# Fitting a nanobody to a bacterial EIIB domain

How can one binder cover exposed nonpolar side chains while also satisfying the charges, amides and backbone groups around them? That is the problem posed by this site on the EIIB type-1 domain of the beta-glucoside-specific PTS component EIIBCA from Dickeya chrysanthemi. All structures and outcomes here are computed predictions, untested by experiment.

Target sequence: MNYETLASEIRDGVGGQENIISVIHCATRLRFKLRDNTNANADALKNNPGIIMVVESGGQFQVVVGNQVADVYQALLSLDGMARFS

Starting nanobody: EVQLVESGGGLVQPGGSLTLSCAASGSTISDYIMAWYRQAPGKKRELVAGITGDGTTNYMDSVKGRFTISRDNAKNSVYLQMNSLRAEDTAVYYCTALEDYEYLTPAERYWGQGTLVTVSS

This is the structural model for those sequences.
Amino acid sequence: MNYETLASEIRDGVGGQENIISVIHCATRLRFKLRDNTNANADALKNNPGIIMVVESGGQFQVVVGNQVADVYQALLSLDGMARFS
Amino acid sequence: EVQLVESGGGLVQPGGSLTLSCAASGSTISDYIMAWYRQAPGKKRELVAGITGDGTTNYMDSVKGRFTISRDNAKNSVYLQMNSLRAEDTAVYYCTALEDYEYLTPAERYWGQGTLVTVSS
Repeated sequence: MNYETLASEIRDGVGGQENIISVIHCATRLRFKLRDNTNANADALKNNPGIIMVVESGGQFQVVVGNQVADVYQALLSLDGMARFS
Repeated sequence: EVQLVESGGGLVQPGGSLTLSCAASGSTISDYIMAWYRQAPGKKRELVAGITGDGTTNYMDSVKGRFTISRDNAKNSVYLQMNSLRAEDTAVYYCTALEDYEYLTPAERYWGQGTLVTVSS
């Protein structure tokens, strides 16, 4: 499992770091607040083999990655320009 | 702590149908993310379909329109209806259960033993 690649694909799929207001995670999901959900490419995310599903709920754009979510979250924050979300 | 037992695999001709079942015991799975994975010989295991506790589903592109994942929480079970089967669907199919907490808590993931599906004329 390449978490750095998956994290980069997720950042791009949610519309890039400029579209991210905040990101947290729970046990299985990355939970984004996005500036504009229409800038996200939900279809690309849904077709990523590292992603179980995408759910828009409660004002959040949620990317379900599974029980490796903490590792994916750390990889996401390690991408260029993403440390400010920690 | 959760045991998963798949059934329903077998030999089927192209164009045929099978229903896979996954019976869970040890814990109620109603709030778990359930999924089917498959692994063909010499290939990496791949996600086929997933379903959340509240019923949101996802499918890999190659099975959309042909496969349907469903759950029956009263029977603590998950199903995969497979229609219009093709040779490339030949694989061992595995059921998984993933705890789905809203808190920052490590989730456990459980796997079944797998059930073989062979699509051959």

Numbering runs sequentially along each chain and follows no antibody scheme. Target residues are always labelled as such, and all others belong to the binder. In the starting design, the first running best, CDR2 lies against target I52 and M53, while CDR3 reaches the target segments around A27 and N67.

## Trial 1: G50N

G50 in CDR2 grazes target I52 and M53. Replacing it with asparagine is predicted to be very harmful. The variant has no reliable pose, perhaps because a polar amide finds neither room nor partners beside these nonpolar side chains. Glycine stays.

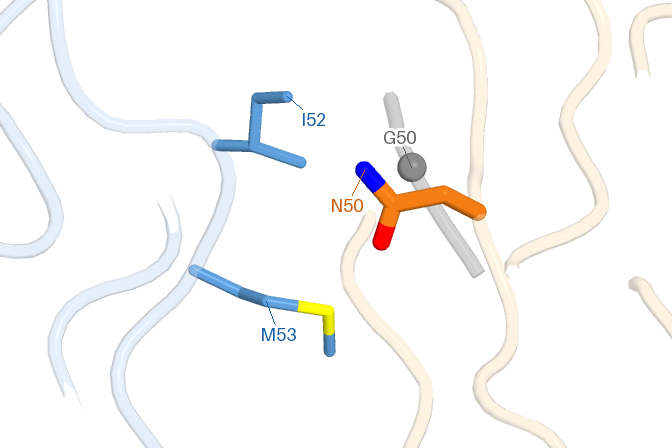
G50N beside target I52 and M53, with the old side chain gray, the new one orange and target residues blue. Dashes in these pictures mark polar contacts in a single prediction; the description keeps to bonds found in a majority of the models.

## Trial 2: L98P and L104I

In CDR3, L98 rests against target T28, G66 and N67, and L104 against target H25. With proline and isoleucine in their places, the variant comes out far behind in the prediction and is dropped. Its placement is uncertain. Proline may distort the loop, but the effects of the replacements cannot be separated.

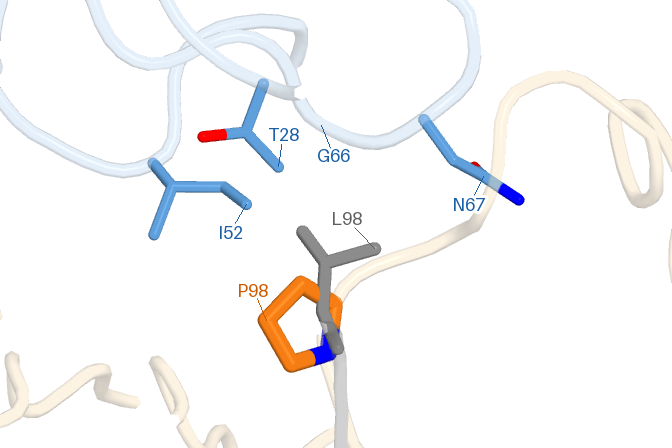
L98P, overlaid on the earlier design's pose, with target T28, I52, G66 and N67.

## Trial 3: L98Q and R109N

Glutamine replaces the same L98, and asparagine replaces R109, a CDR3 neighbor of target N67. The pair is predicted to be harmless, but is not adopted. Q98 meets target G66 and hydrogen bonds to the backbone of target N67, which N109 also touches, while I33 gains target I52. These gains may offset the lost leucine packing.

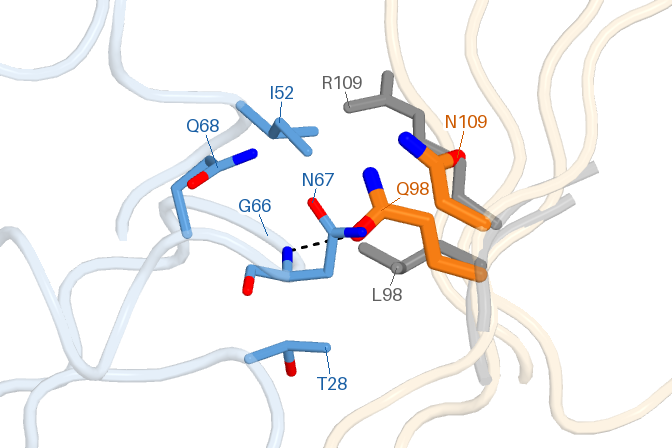
L98Q and R109N near target T28, G66 and N67.

## Trial 4: G50V and T56W

Both replacements enlarge CDR2, where G50 lightly touches target I52 and M53, and T56 skims target M53 and V55. The variant comes out behind in the prediction and is set aside. No dependable pose emerges, and crowding at either position could be responsible.

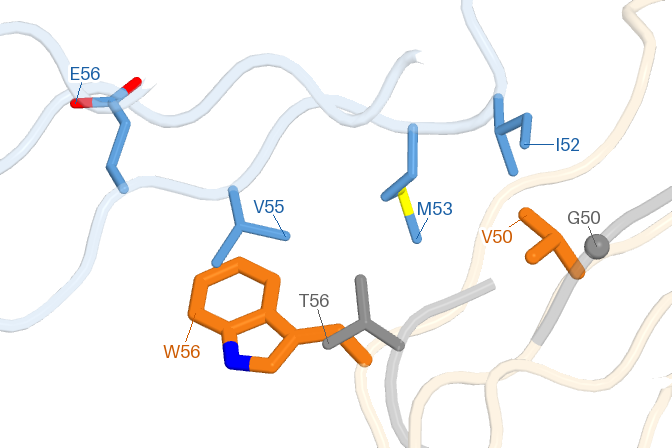
G50V and T56W with target I52, M53 and V55.

## Trial 5: T52S

T52 in CDR2 leans on target M53, and serine removes its methyl group while keeping the hydroxyl. This replacement comes out far ahead in the prediction and gives a new running best. S52 still lies against target M53, so the contacts do not explain the gain. A smaller side chain may let the loop settle more comfortably.

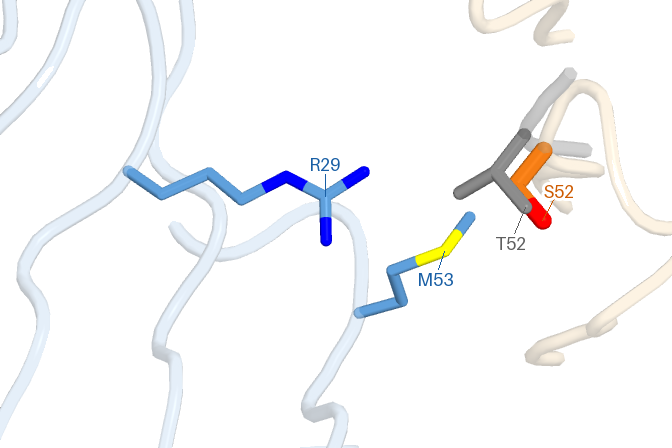
T52S beside target R29 and M53.

## Trial 6: L98T

Threonine replaces L98, the CDR3 residue covering target T28, G66 and N67. The change is predicted to be strongly harmful, so leucine remains. The complex cannot be modelled with confidence. Threonine is short and branches next to the backbone, which may keep it from spanning this patch.

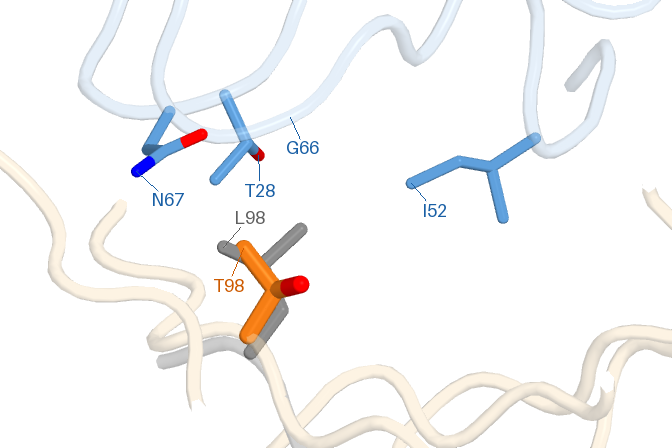
L98T among target T28, I52, G66 and N67.

## Trial 7: T105I

T105 in CDR3, only marginally in contact with target A27, becomes isoleucine. The variant comes out level in the prediction, and the running best stands. I105 is just as peripheral, so its added nonpolar surface probably has little to cover.

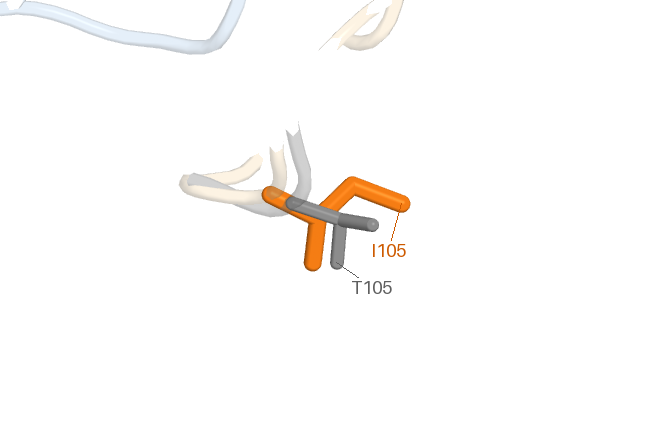
T105I, with no target residue near enough to be drawn.

## Trial 8: S52W and Y103W

Tryptophan replaces both S52, which sits against target M53, and Y103 in CDR3, whose backbone hydrogen bonds to that of target A27. The pair is predicted to be very harmful and is discarded. There is no trustworthy pose to inspect. Crowding at position 52 would fit serine's advantage over threonine, although W103 may contribute.

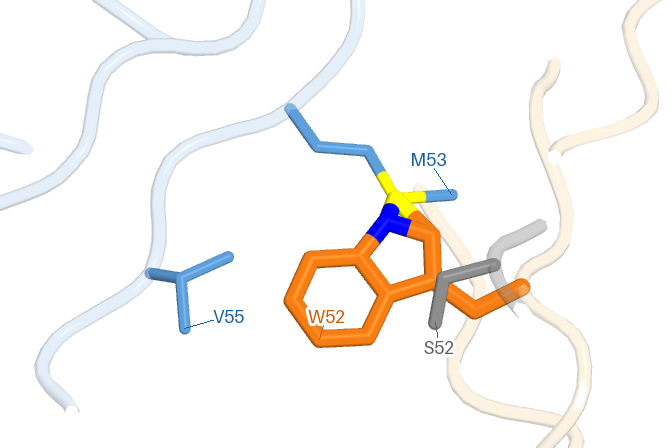
S52W next to target M53 and V55.

## Trial 9: T56Y

In the running best, T56 of CDR2 rests on target M53. Tyrosine here comes out behind in the prediction, so threonine stays. The ring lies on target V55 instead, and framework residues M60 and D61 lose their contacts with target N47, including a backbone hydrogen bond. Accommodating the ring may tilt the binder away from that loop.

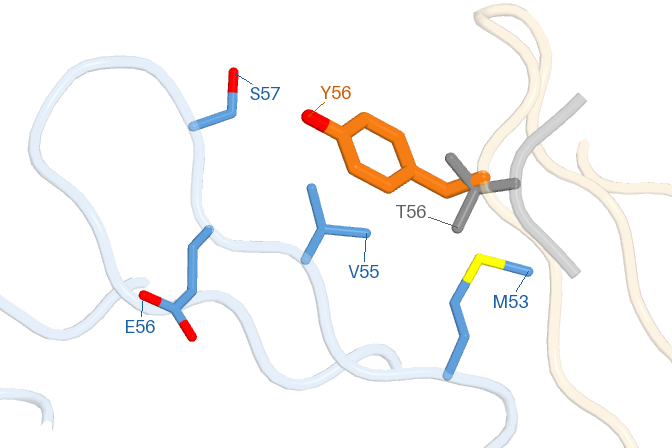
T56Y with target M53, V55, E56 and S57.

## Trial 10: A107Y

A107 in CDR3 sits at the fringe of target A27, T28 and N67. Exchanging it for tyrosine is predicted to be severely harmful, and alanine is retained. No convincing pose is found, plausibly because a space that accepts a methyl group cannot hold an aromatic ring.

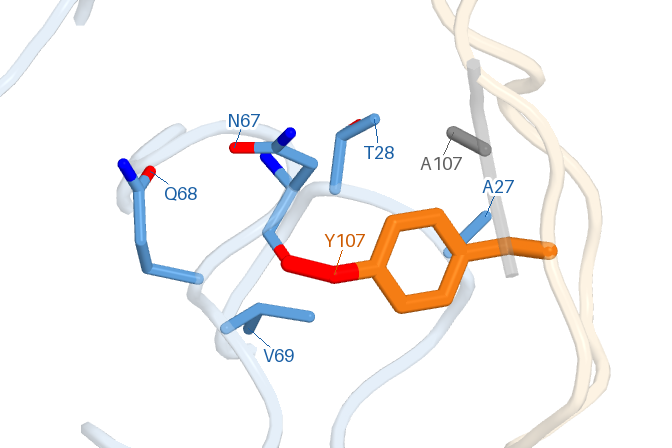
A107Y near target A27, T28, N67 and V69.

## Trial 11: L98M and Y101N

In CDR3, methionine replaces L98, which contacts target T28, G66 and N67, and asparagine replaces Y101, which lies on target A27. Together they are predicted to be helpful and enter the running best.

M98 keeps target G66 and N67, while N101 only brushes target C26 and A27. I33 in CDR1 gains target T28 and I52, R109 gains packing against target N67, and L104 loses target C26. Flexible methionine may let its neighbors approach, though neither replacement can be credited alone.

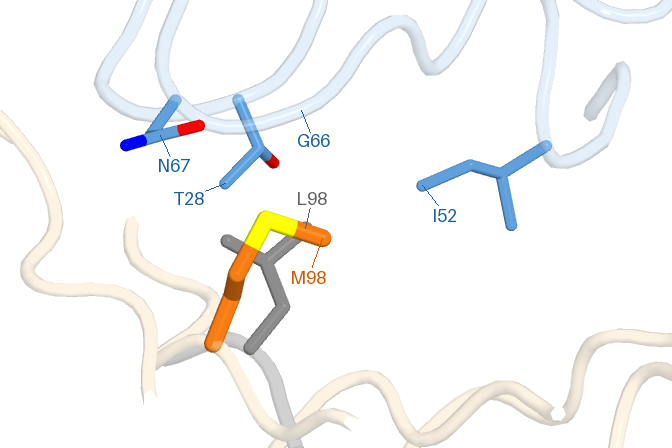
L98M with target T28, I52, G66 and N67.

## Trial 12: N101Y and R109W

N101, at the edge of target C26 and A27, returns to tyrosine, while R109, against target N67, becomes tryptophan. The combination comes out behind in the prediction and is not kept. Y101 regains target A27, W109 covers target I52 and N67, and M98 reaches target T28. However, I33 loses target T28 and I52, suggesting that the indole may displace it.

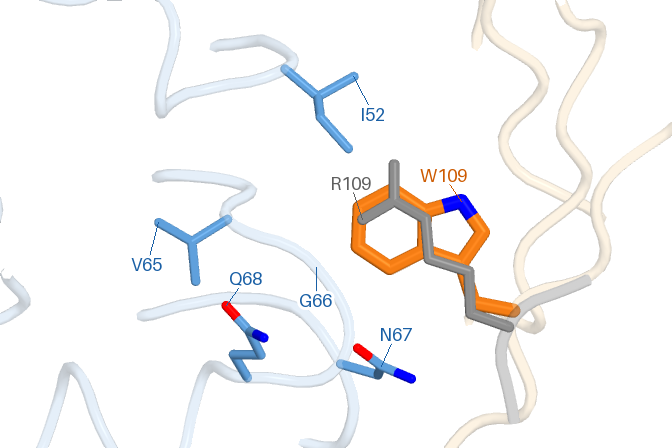
R109W beside target I52, G66 and N67.

## Trial 13: Y103L and L104F

Leucine replaces Y103, the backbone partner of target A27, and phenylalanine replaces L104, which lies against target H25. This CDR3 variant comes out ahead in the prediction and becomes the running best. L103 preserves the backbone bond, F104 only skims target H25 and C26, and P106 now meets target V69. The benefit may come from a shift in how the loop sits.

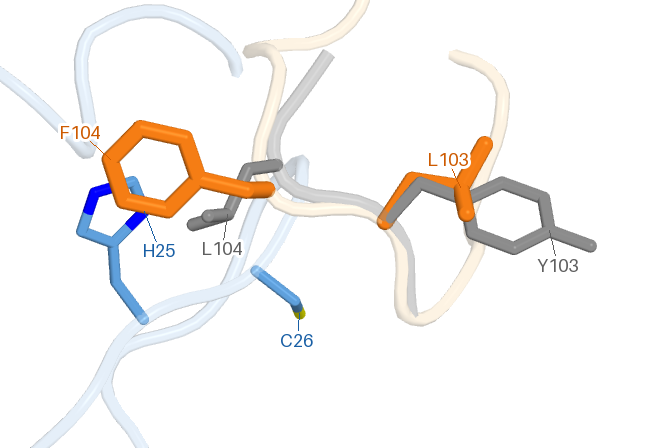
Y103L and L104F near target H25 and C26.

## Trial 14: R109E

R109 now both touches and hydrogen bonds to target N67. Reversing its charge with glutamate is predicted to be very harmful, so arginine stays. E109 scarcely reaches target N67. Although L47 gains target I52 and T56 gains target V55, I33 loses target I52, and target N47 loses its M60 packing and D61 backbone bond. Since neutral asparagine is tolerated alongside L98Q, negative charge may be more to blame than shorter reach.

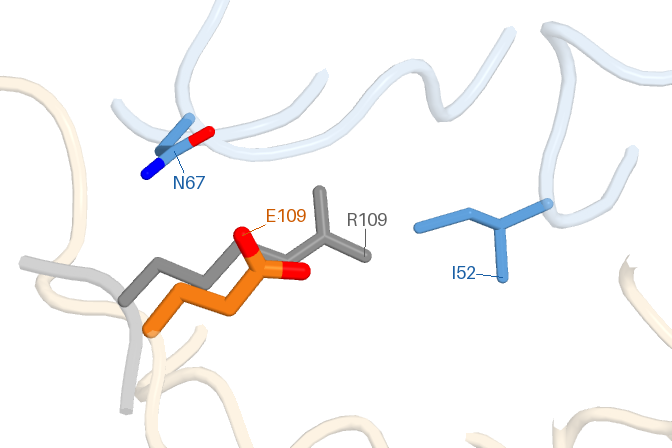
R109E with target I52 and N67.

## Trial 15: L103A

Alanine trims L103, which is bonded backbone to backbone with target A27. The replacement is predicted to be harmless, and the running best keeps leucine. The bond persists, and M98 picks up target T28. Position 103 appears to work mainly through its main chain.

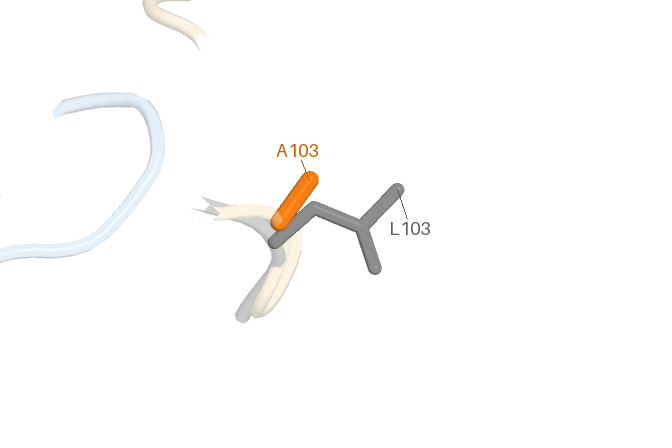
L103A, with no target residue close enough to show.

## Trial 16: D100N and R109H

D100 in CDR3 hydrogen bonds to target T28 and forms a salt bridge with target R29, while R109 engages target N67. With asparagine and histidine in their places, the variant comes out far behind in the prediction and is rejected. Its pose is unresolved. Asparagine cannot form the salt bridge, which is a likely cost, but histidine may share the blame.

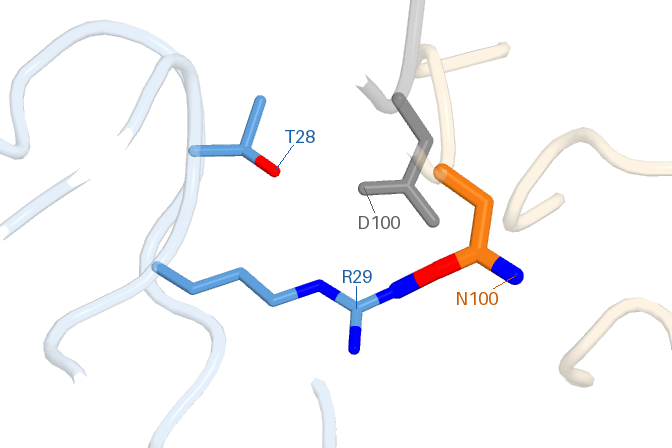
D100N beside target T28 and R29.

## Trial 17: N101Y and P106E

Tyrosine replaces N101, which grazes target C26 and A27, and glutamate replaces P106, which rests on target V69. The pair is predicted to be harmful and is left out. Y101 stays peripheral, and E106 makes only faint contact with target A27. The backbone bonds from L103 and A107 to target A27 give way to bonding from F104. Losing proline's rigidity may rearrange CDR3, though that effect is not isolated.

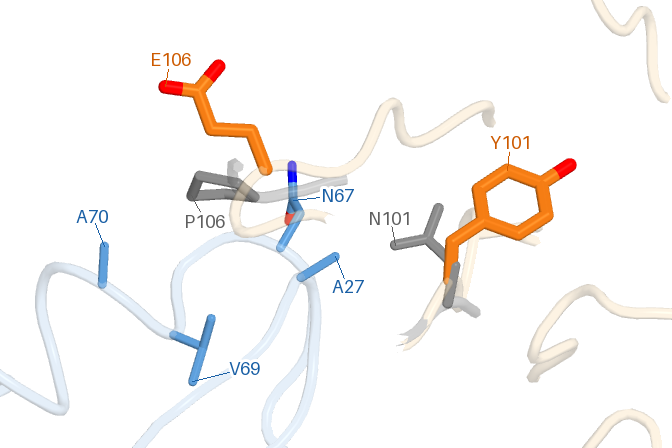
N101Y and P106E with target A27, N67, V69 and A70.

## What this target wants from a binder

The best design overall is the variant from trial 13, carrying T52S, L98M, Y101N, Y103L and L104F. It comes out far ahead of the start in the prediction, with a confidently modelled interface.

Final sequence: EVQLVESGGGLVQPGGSLTLSCAASGSTISDYIMAWYRQAPGKKRELVAGISGDGTTNYMDSVKGRFTISRDNAKNSVYLQMNSLRAEDTAVYYCTAMEDNELFTPAERYWGQGTLVTVSS

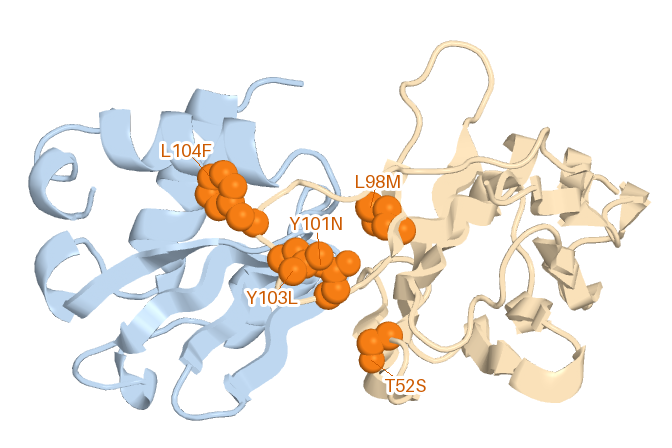
The final complex, with the target pale blue, the binder pale orange and side chains that differ from the start as orange spheres.

Around target I52 and M53, the predictions favor a compact CDR2, with glycine at 50, serine at 52 and threonine at 56. N58 hydrogen bonds to the backbone of target K46 and I52, M60 and D61 hold target N47, and I33 covers target T28 and I52, although no trial varies these supporting residues.

In CDR3, they favor a fairly long side chain such as methionine at 98, against target G66 and N67. They also support keeping aspartate at 100 opposite target R29, proline at 106 on target V69, and arginine at 109 beside target N67, though the evidence for 100 and 106 comes from paired replacements. Target A27 is held by the backbones of residue 103, where leucine and alanine serve about equally, and of the small A107.

The predictions argue against added bulk at 50, 52, 56 or 107, threonine and probably proline at 98, and negative charge at 109. They tend to favor side chains that fit locally while leaving the neighboring contacts in place.